The starting design was a 64-residue minibinder directed against a BolA family transcriptional regulator from Pseudomonadota. It lay across a helical face of the target and the edge of the neighbouring β-sheet.

Target sequence: MTDLSLAQQMHQTLAQRLVPTSLEVLDESAAHAGHAGANGTGFGTHFRVRISSPLFTGKPRVAQHRLVYDSLQEFIDQGVHALAIEVL

Starting binder sequence: SPNYYPVFALDKDGKVEMNPKPKPEKFTEEHFREMVEMFKYAFPDMTQEEAEEFAREEIEEMEQ

In silico complex, binder last:
């Protein structure tokens, strides 16, 4: 049985915690690794989250962003270096 | 308890990007003031008072 990708795990966690009406998690790490022979372990380091949720209603943008990154703290602890958050 | 605190920047398109930094052993007044300015930069509609409130809450969470 194959384990879920990090993006899939983040998607599951956000779906569970924030009950979104729309959710997309994109792994953008390859775009960061570059073409000219990137040799790092850049896989799984840069993500984009596009999300809407009824839990955001009435909250300022910073509080909406906080809900997202607080929900993903365990992934940040594992090595996520950049998290672009787009609240729809 | 979190081991990282949020640092916000703008990406190449001007969108907010969060780049977590390791928690220092102790948050200083300078850390607080940097966080306040960072919130205002990334979220320009925030007032000084709102940015201070959010920075305080973030530090409190880290120190619990």
């Amino acid at each position: 049985m194959t384990d879920l990708s990090l993006a899939q795990q983040m998607h599951q966690t956000l779906a569970q915690r924030l009950v979104p009406t729309s959710l997309e998690v994109l792994d953008e790490s390859a775009a960061h690794a570059g073409h000219a022979g990137a040799n790092g372990t850049g896989f799984g380091t840069h993500f984009r989250v596009r999300i809407s949720s009824p839990l955001f209603t009435g909250k300022p943008r910073v509080a909406q962003h906080r809900l997202v990154y607080d929900s993903l703290q365990e992934f940040i602890d594992q090595g996520v270096h950049a998290l672009a958050i787009e609240v729809l | 308890s979190p081991n990282y605190y949020p640092v916000f920047a703008l990406d190449k398109d001007g969108k907010v990007e969060m780049n977590p930094k390791p928690k220092p052993e102790k948050f200083t007044e300078e850390h607080f003031r940097e966080m306040v300015e960072m919130f205002k930069y990334a979220f320009p509609d925030m007032t000084q008072e709102e940015a201070e409130e959010f920075a305080r809450e973030e530090i409190e969470e880290m120190e619990q």

The binder's second strand ran along the sheet edge, where its Met18 formed a backbone hydrogen bond with target Leu83. From the first strand, Tyr4, Pro6 and Phe8 covered the target's Tyr69, Ile76 and Asp77. Binder Phe39, Phe43, Met46 and Phe54 surrounded target Val62, while Glu57, Glu58 and Glu61 of the binder's second helix formed salt bridges with target Arg66. Nothing here was measured: the structures were predicted, and each effect on binding was computed from a model's assessment of the interface.

## Round 1: E58Y

The change E58Y, in the binder's second helix, was computed to be neutral relative to the starting design. Glu58 had formed a salt bridge with target Arg66 and a hydrogen bond with Tyr69, but sat near the like charge of target Asp70. Tyrosine instead rested against Arg66 and Tyr69 and hydrogen-bonded to Asp70, while binder Glu57 also lost its salt bridge. Relief of repulsion may have offset the lost attraction. The starting design was retained.

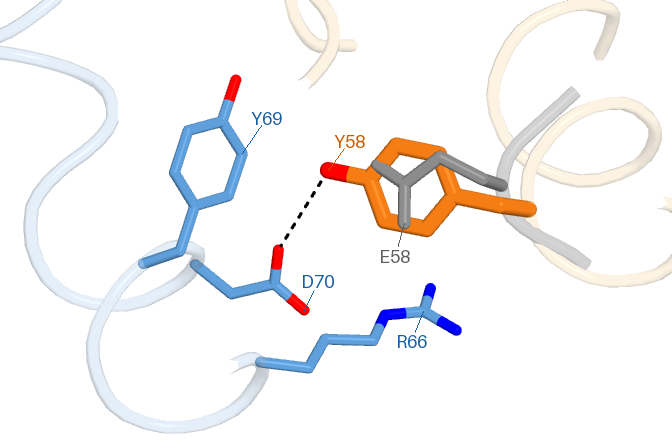
The E58Y change, with the old side chain in gray, the new one in orange, and target Arg66, Tyr69 and Asp70 in blue. Only one of the repeated predictions is pictured each time, with dashes for its possible hydrogen bonds; some don't hold up in repeat predictions, and the text doesn't count them.

## Round 2: P20F

In the second strand, P20F was computed to be favorable, giving a new best design so far. Proline had touched target Ile76 and His81. Phenylalanine reached the hydrophobic patch of target Tyr69, Ile76 and Leu83, and its backbone hydrogen-bonded to that of His81. Both the larger side chain and the amide hydrogen, which proline lacks, plausibly helped, outweighing the loss of binder Glu61's salt bridge.

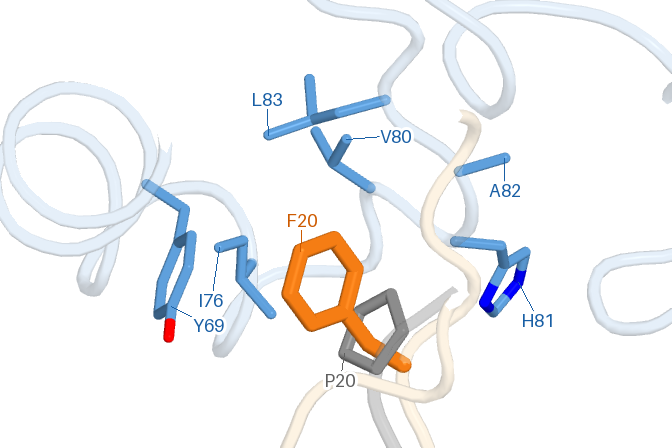
P20F beside target Tyr69, Ile76, His81 and Leu83.

## Round 3: F39L

F39L, in the first helix, was computed to be strongly favorable and was carried forward with P20F. Phenylalanine had rested on target Val62, which leucine only grazed. Binder Glu17 gained contact with target Ala84, but binder Lys15 lost a salt bridge with Glu86, and binder Phe54 lost contact with Ala63 and a backbone hydrogen bond to Arg66. These contacts do not explain the gain, although the smaller residue may have eased crowding around Val62.

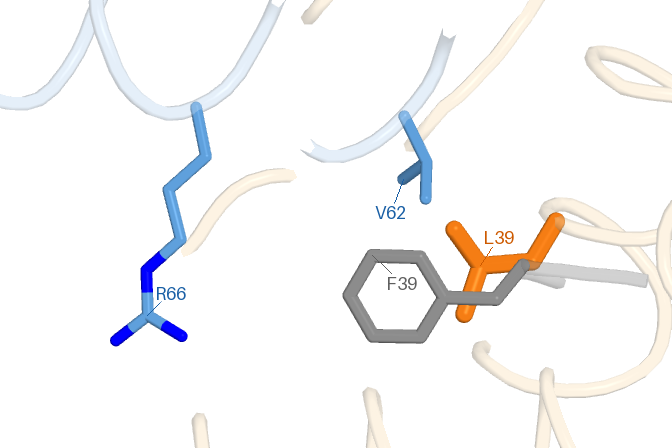
F39L with target Val62 and Arg66.

## Round 4: E57D

Shortening an acidic side chain in the second helix, E57D, was computed to make little difference and was not kept. Glutamate had formed a salt bridge with target Arg66, whereas aspartate scarcely reached it. That bridge appeared dispensable, perhaps because binder Glu58 still paired with the same arginine.

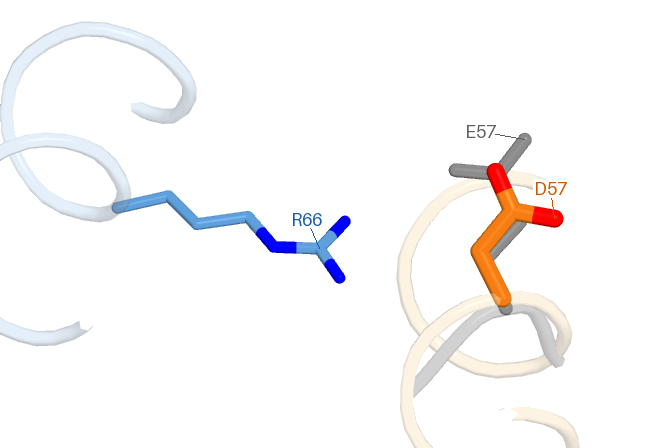
E57D next to target Arg66.

## Round 5: V16Y

The computed effect of V16Y, in the second strand, was strongly unfavorable. Val16 had lain against target His65 and formed a backbone hydrogen bond with Ile85. Tyrosine kept the His65 contact but lost the hydrogen bond, and binder Phe8 and Lys15 came away from target Tyr69 and Glu86, respectively. Valine's β-branched side chain suits an extended strand, and replacing it with a bulky ring probably disturbed the pairing. Valine stayed.

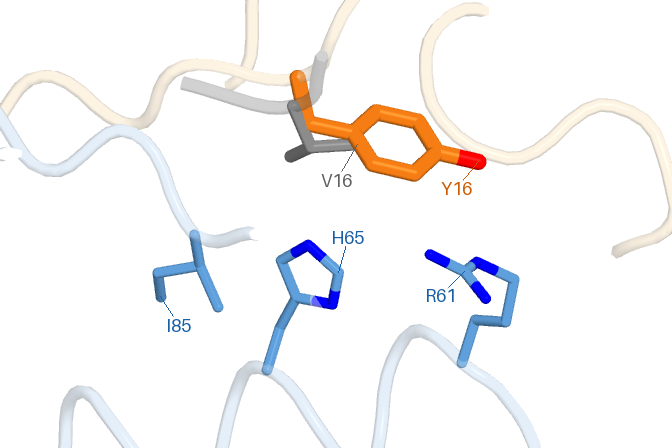
V16Y among target Arg61, His65 and Ile85.

## Round 6: V16P

Proline at the same site, V16P, was computed to be unfavorable and was set aside. It made only glancing contact with target Arg61, His65, Ala84 and Ile85, and the backbone hydrogen bond to Ile85 disappeared. A residue that cannot donate a backbone hydrogen bond was probably ill suited to this paired position.

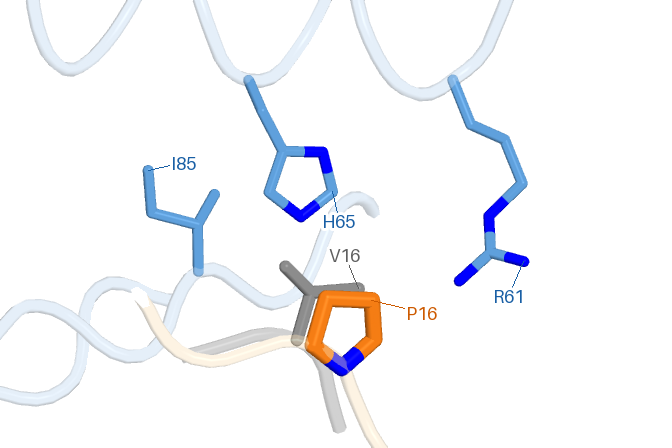
V16P with target Arg61, His65 and Ile85.

## Round 7: F20L

F20L was computed to be markedly unfavorable against the best design so far, so Phe20 remained. Leucine preserved the backbone hydrogen bond with target His81, still met Tyr69, Ile76 and Leu83, and even added Val80. Its own contacts therefore gave little account of the result. Binder Phe8, however, lost contact with Tyr69, suggesting that the ring at position 20 helped organize the surrounding aromatic cluster.

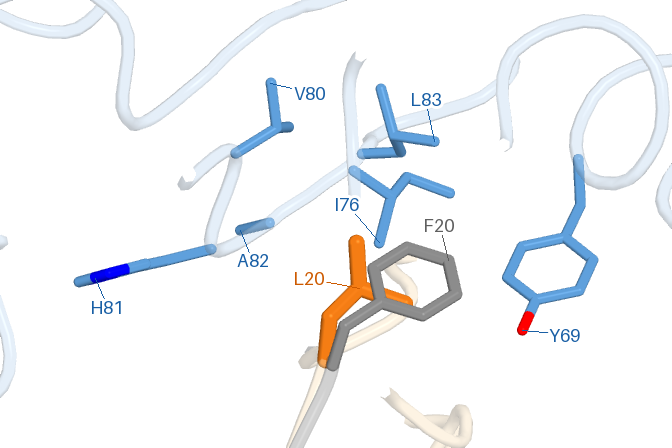
F20L near target Tyr69, Ile76, Val80, His81 and Leu83.

## Round 8: M18I

Midway along the second strand, M18I was computed to be favorable and joined P20F+F39L in the best design so far. Isoleucine retained methionine's contact with target Tyr69 and its backbone hydrogen bond with Leu83, but no longer reached Ile85. Since no contact was gained, the benefit may have come from a less flexible, β-branched residue steadying the strand.

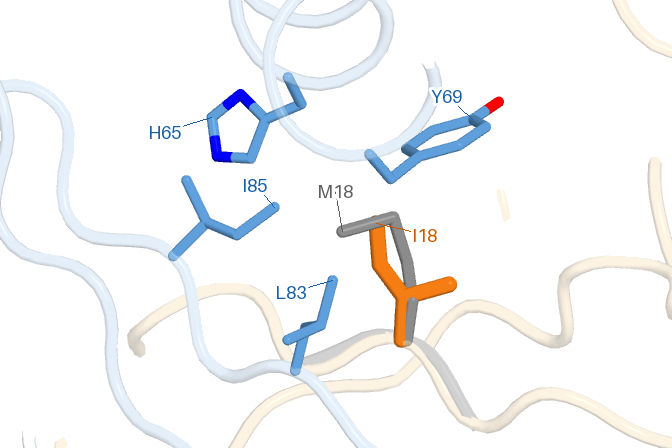
M18I beside target His65, Tyr69, Leu83 and Ile85.

## Round 9: P2I

P2I, in the binder's N-terminal loop, was computed to be neutral and was not adopted. Proline had leaned on target Gln73, which isoleucine only brushed, while binder Ser1 gained a hydrogen bond to target Asp77. These peripheral adjustments apparently either cancelled or mattered little.

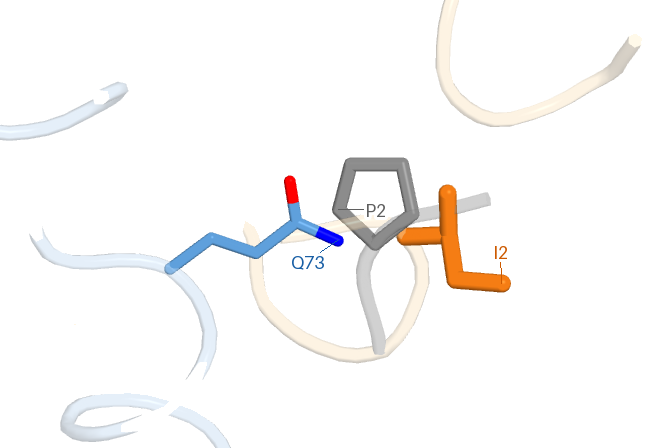
P2I next to target Gln73.

## Round 10: F20G

Removing the side chain at binder position 20, F20G, was computed to be highly unfavorable. Glycine kept the backbone hydrogen bond with target His81 but gave up the contacts with Tyr69, Ile76 and Leu83. Tyr69 also lost its contact with binder Phe8 and its hydrogen bond with binder Glu58. Backbone pairing alone thus seemed insufficient here, and glycine's flexibility may have added to the cost. Phenylalanine was retained.

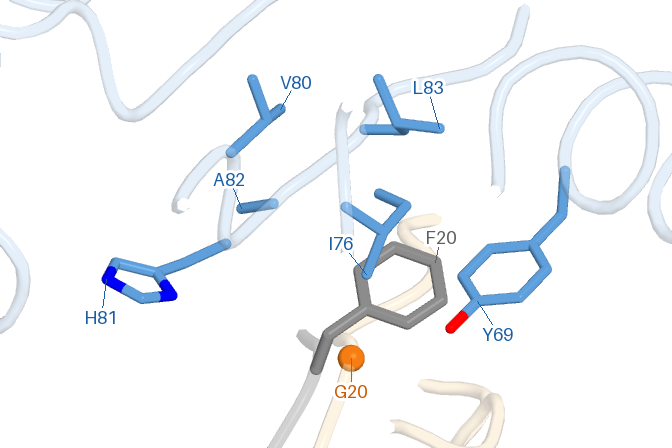
F20G with target Tyr69, Ile76, His81 and Leu83.

## Round 11: V16L

V16L was computed to be unfavorable, leaving valine in place. Leucine still touched target His65 but lacked the backbone hydrogen bond with Ile85. The salt bridge from binder Asp11 to target Arg48 also broke, and binder Lys15 left target Glu86. Tyrosine, proline and leucine had all forfeited the same hydrogen bond, which suggested that valine's compact, branched shape mattered more than hydrophobicity alone.

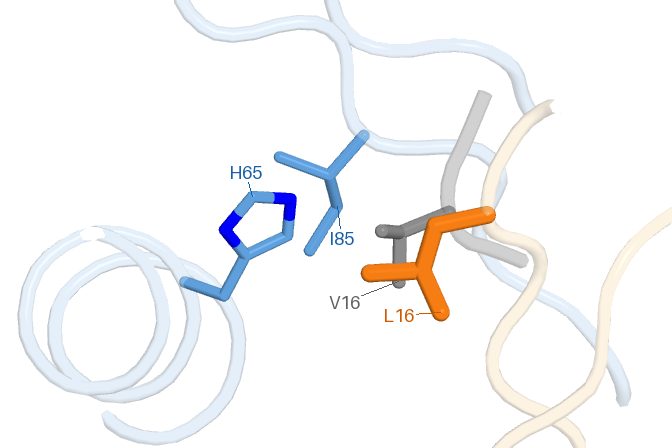
V16L beside target His65 and Ile85.

## Round 12: I18P

The second-strand change I18P was computed to be severely unfavorable and was discarded. Isoleucine had contacted target Tyr69 and paired with the backbone of Leu83. The variant could not be placed reliably on the target, so its contacts were unknown. Proline's missing amide hydrogen and constrained backbone would be expected to disrupt the middle of the paired strand.

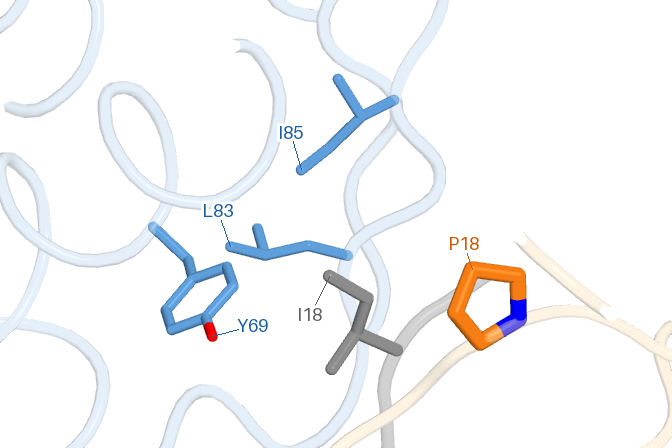
I18P, laid onto the earlier design's pose, with target Tyr69, Leu83 and Ile85.

## Round 13: Y4V

In the first strand, Y4V had an essentially neutral computed effect, and tyrosine was kept. Its ring had covered target Ile76 and Asp77, whereas valine only skimmed these residues and Gln73. Close packing from this position therefore seemed to contribute little.

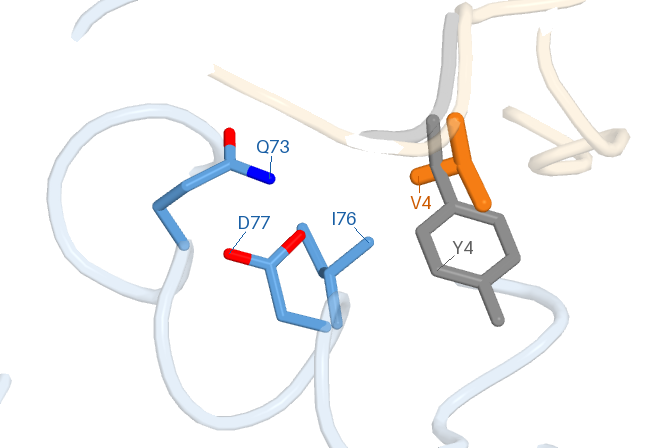
Y4V near target Gln73, Ile76 and Asp77.

## Round 14: I18V

I18V was computed to be neither favorable nor unfavorable, and Ile18 stayed. Valine made the same contact with target Tyr69 and the same backbone hydrogen bond with Leu83. The equivalence of these two β-branched residues supported the idea that strand preference counted for more than side-chain length here.

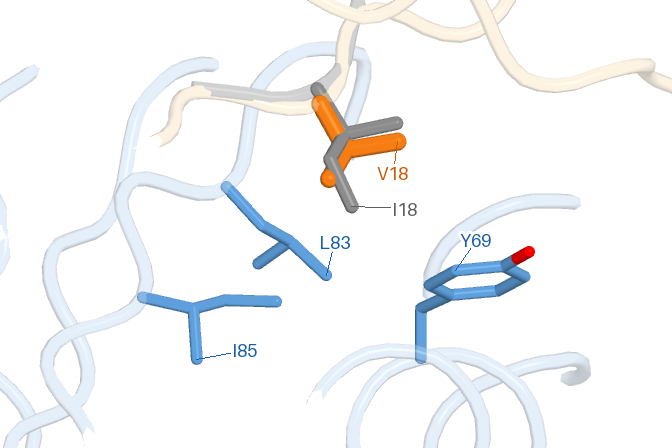
I18V with target Tyr69, Leu83 and Ile85.

## Round 15: E17Y

Exchanging an acid for an aromatic residue in the second strand, E17Y, was computed to be neutral and was not carried forward. Glutamate had touched target Ala84, and tyrosine extended across Ala82 as well. Neither the charge nor the extra coverage of this surface appeared important.

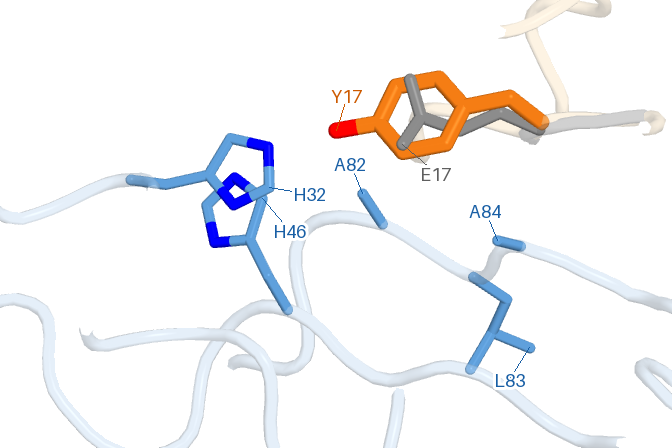
E17Y among target His32, His46, Ala82, Leu83 and Ala84.

## Round 16: F20L with Ile18

F20L, now made in the design containing Ile18, was computed to be strongly unfavorable and was rejected. Leucine kept the backbone hydrogen bond with target His81 and touched Tyr69 and Ile76, but missed Leu83. Tyr69 lost its contact with binder Phe8 and its hydrogen bond with binder Glu58, though it gained one to the backbone of binder Tyr4. Every replacement of Phe20 had separated Phe8 from Tyr69, consistent with an organizing role for the ring.

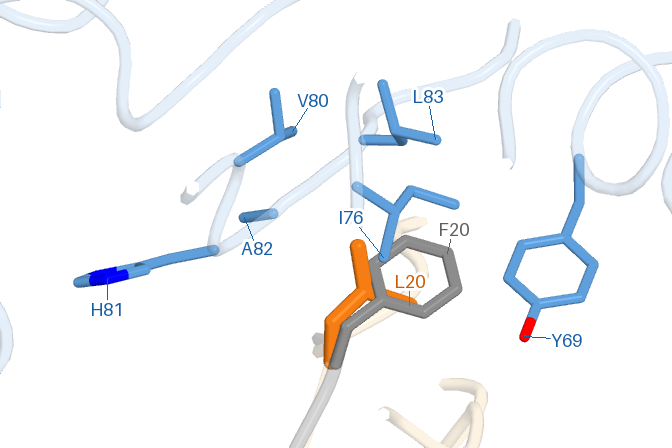
F20L beside target Tyr69, Ile76, His81 and Leu83.

## Round 17: L39F

Returning phenylalanine to the first helix, L39F, was computed to be unfavorable by a wide margin, so leucine remained. The ring regained close contact with target Val62. Binder Lys15 recovered its salt bridge with target Glu86, and binder Phe54 its interactions with target Ala63 and Arg66. This mirrored round 3: the richer set of contacts again accompanied weaker predicted binding, and crowding remained only a possible explanation.

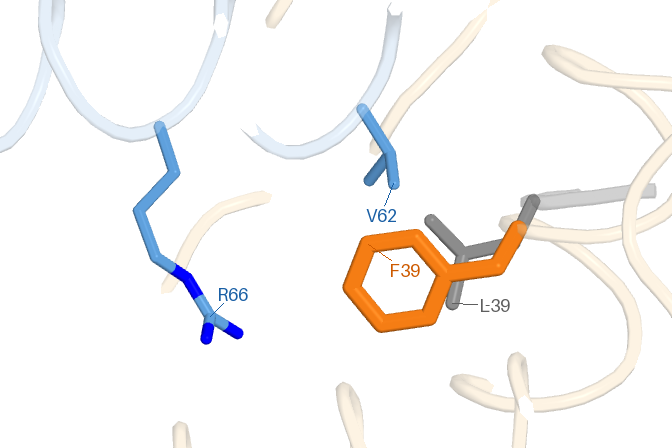
L39F with target Val62 and Arg66.

## The final design and the target's preferences

The best design overall was that of round 8, M18I+P20F+F39L. It was computed to be far more favorable than the start, and its interface was predicted with confidence.

Final binder sequence: SPNYYPVFALDKDGKVEINFKPKPEKFTEEHFREMVEMLKYAFPDMTQEEAEEFAREEIEEMEQ

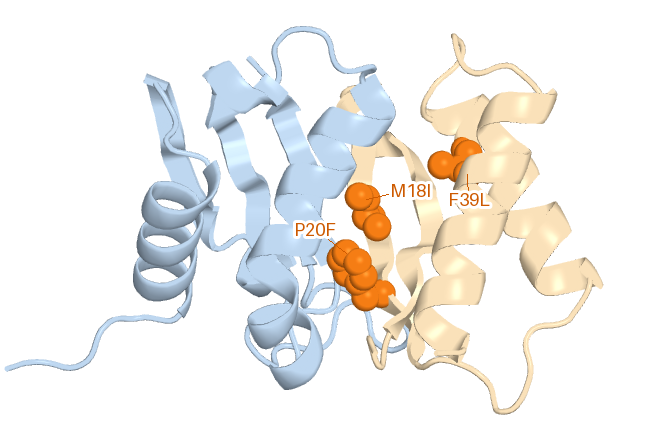
The final complex, with the target in pale blue, the binder in pale orange, and the side chains of M18I+P20F+F39L as orange spheres.

The predictions favored a binder strand paired with the target's sheet edge, with binder positions 16, 18 and 20 hydrogen-bonded to the backbones of target Ile85, Leu83 and His81. Valine was preferred at 16, a β-branched isoleucine or valine at 18, and phenylalanine at 20, where the ring met target Tyr69, Ile76 and Leu83. Near target Val62, leucine was strongly preferred at binder position 39. Binder Phe43, Met46 and Phe54 covered that valine in the final model, but were never varied.

Binder positions 2, 4, 17, 57 and 58 each tolerated the one substitution tried, even where a salt bridge to target Arg66 was lost. The predictions argued against proline at 16, 18 or 20, the larger leucine or tyrosine at 16, leucine or glycine at 20, and phenylalanine at 39.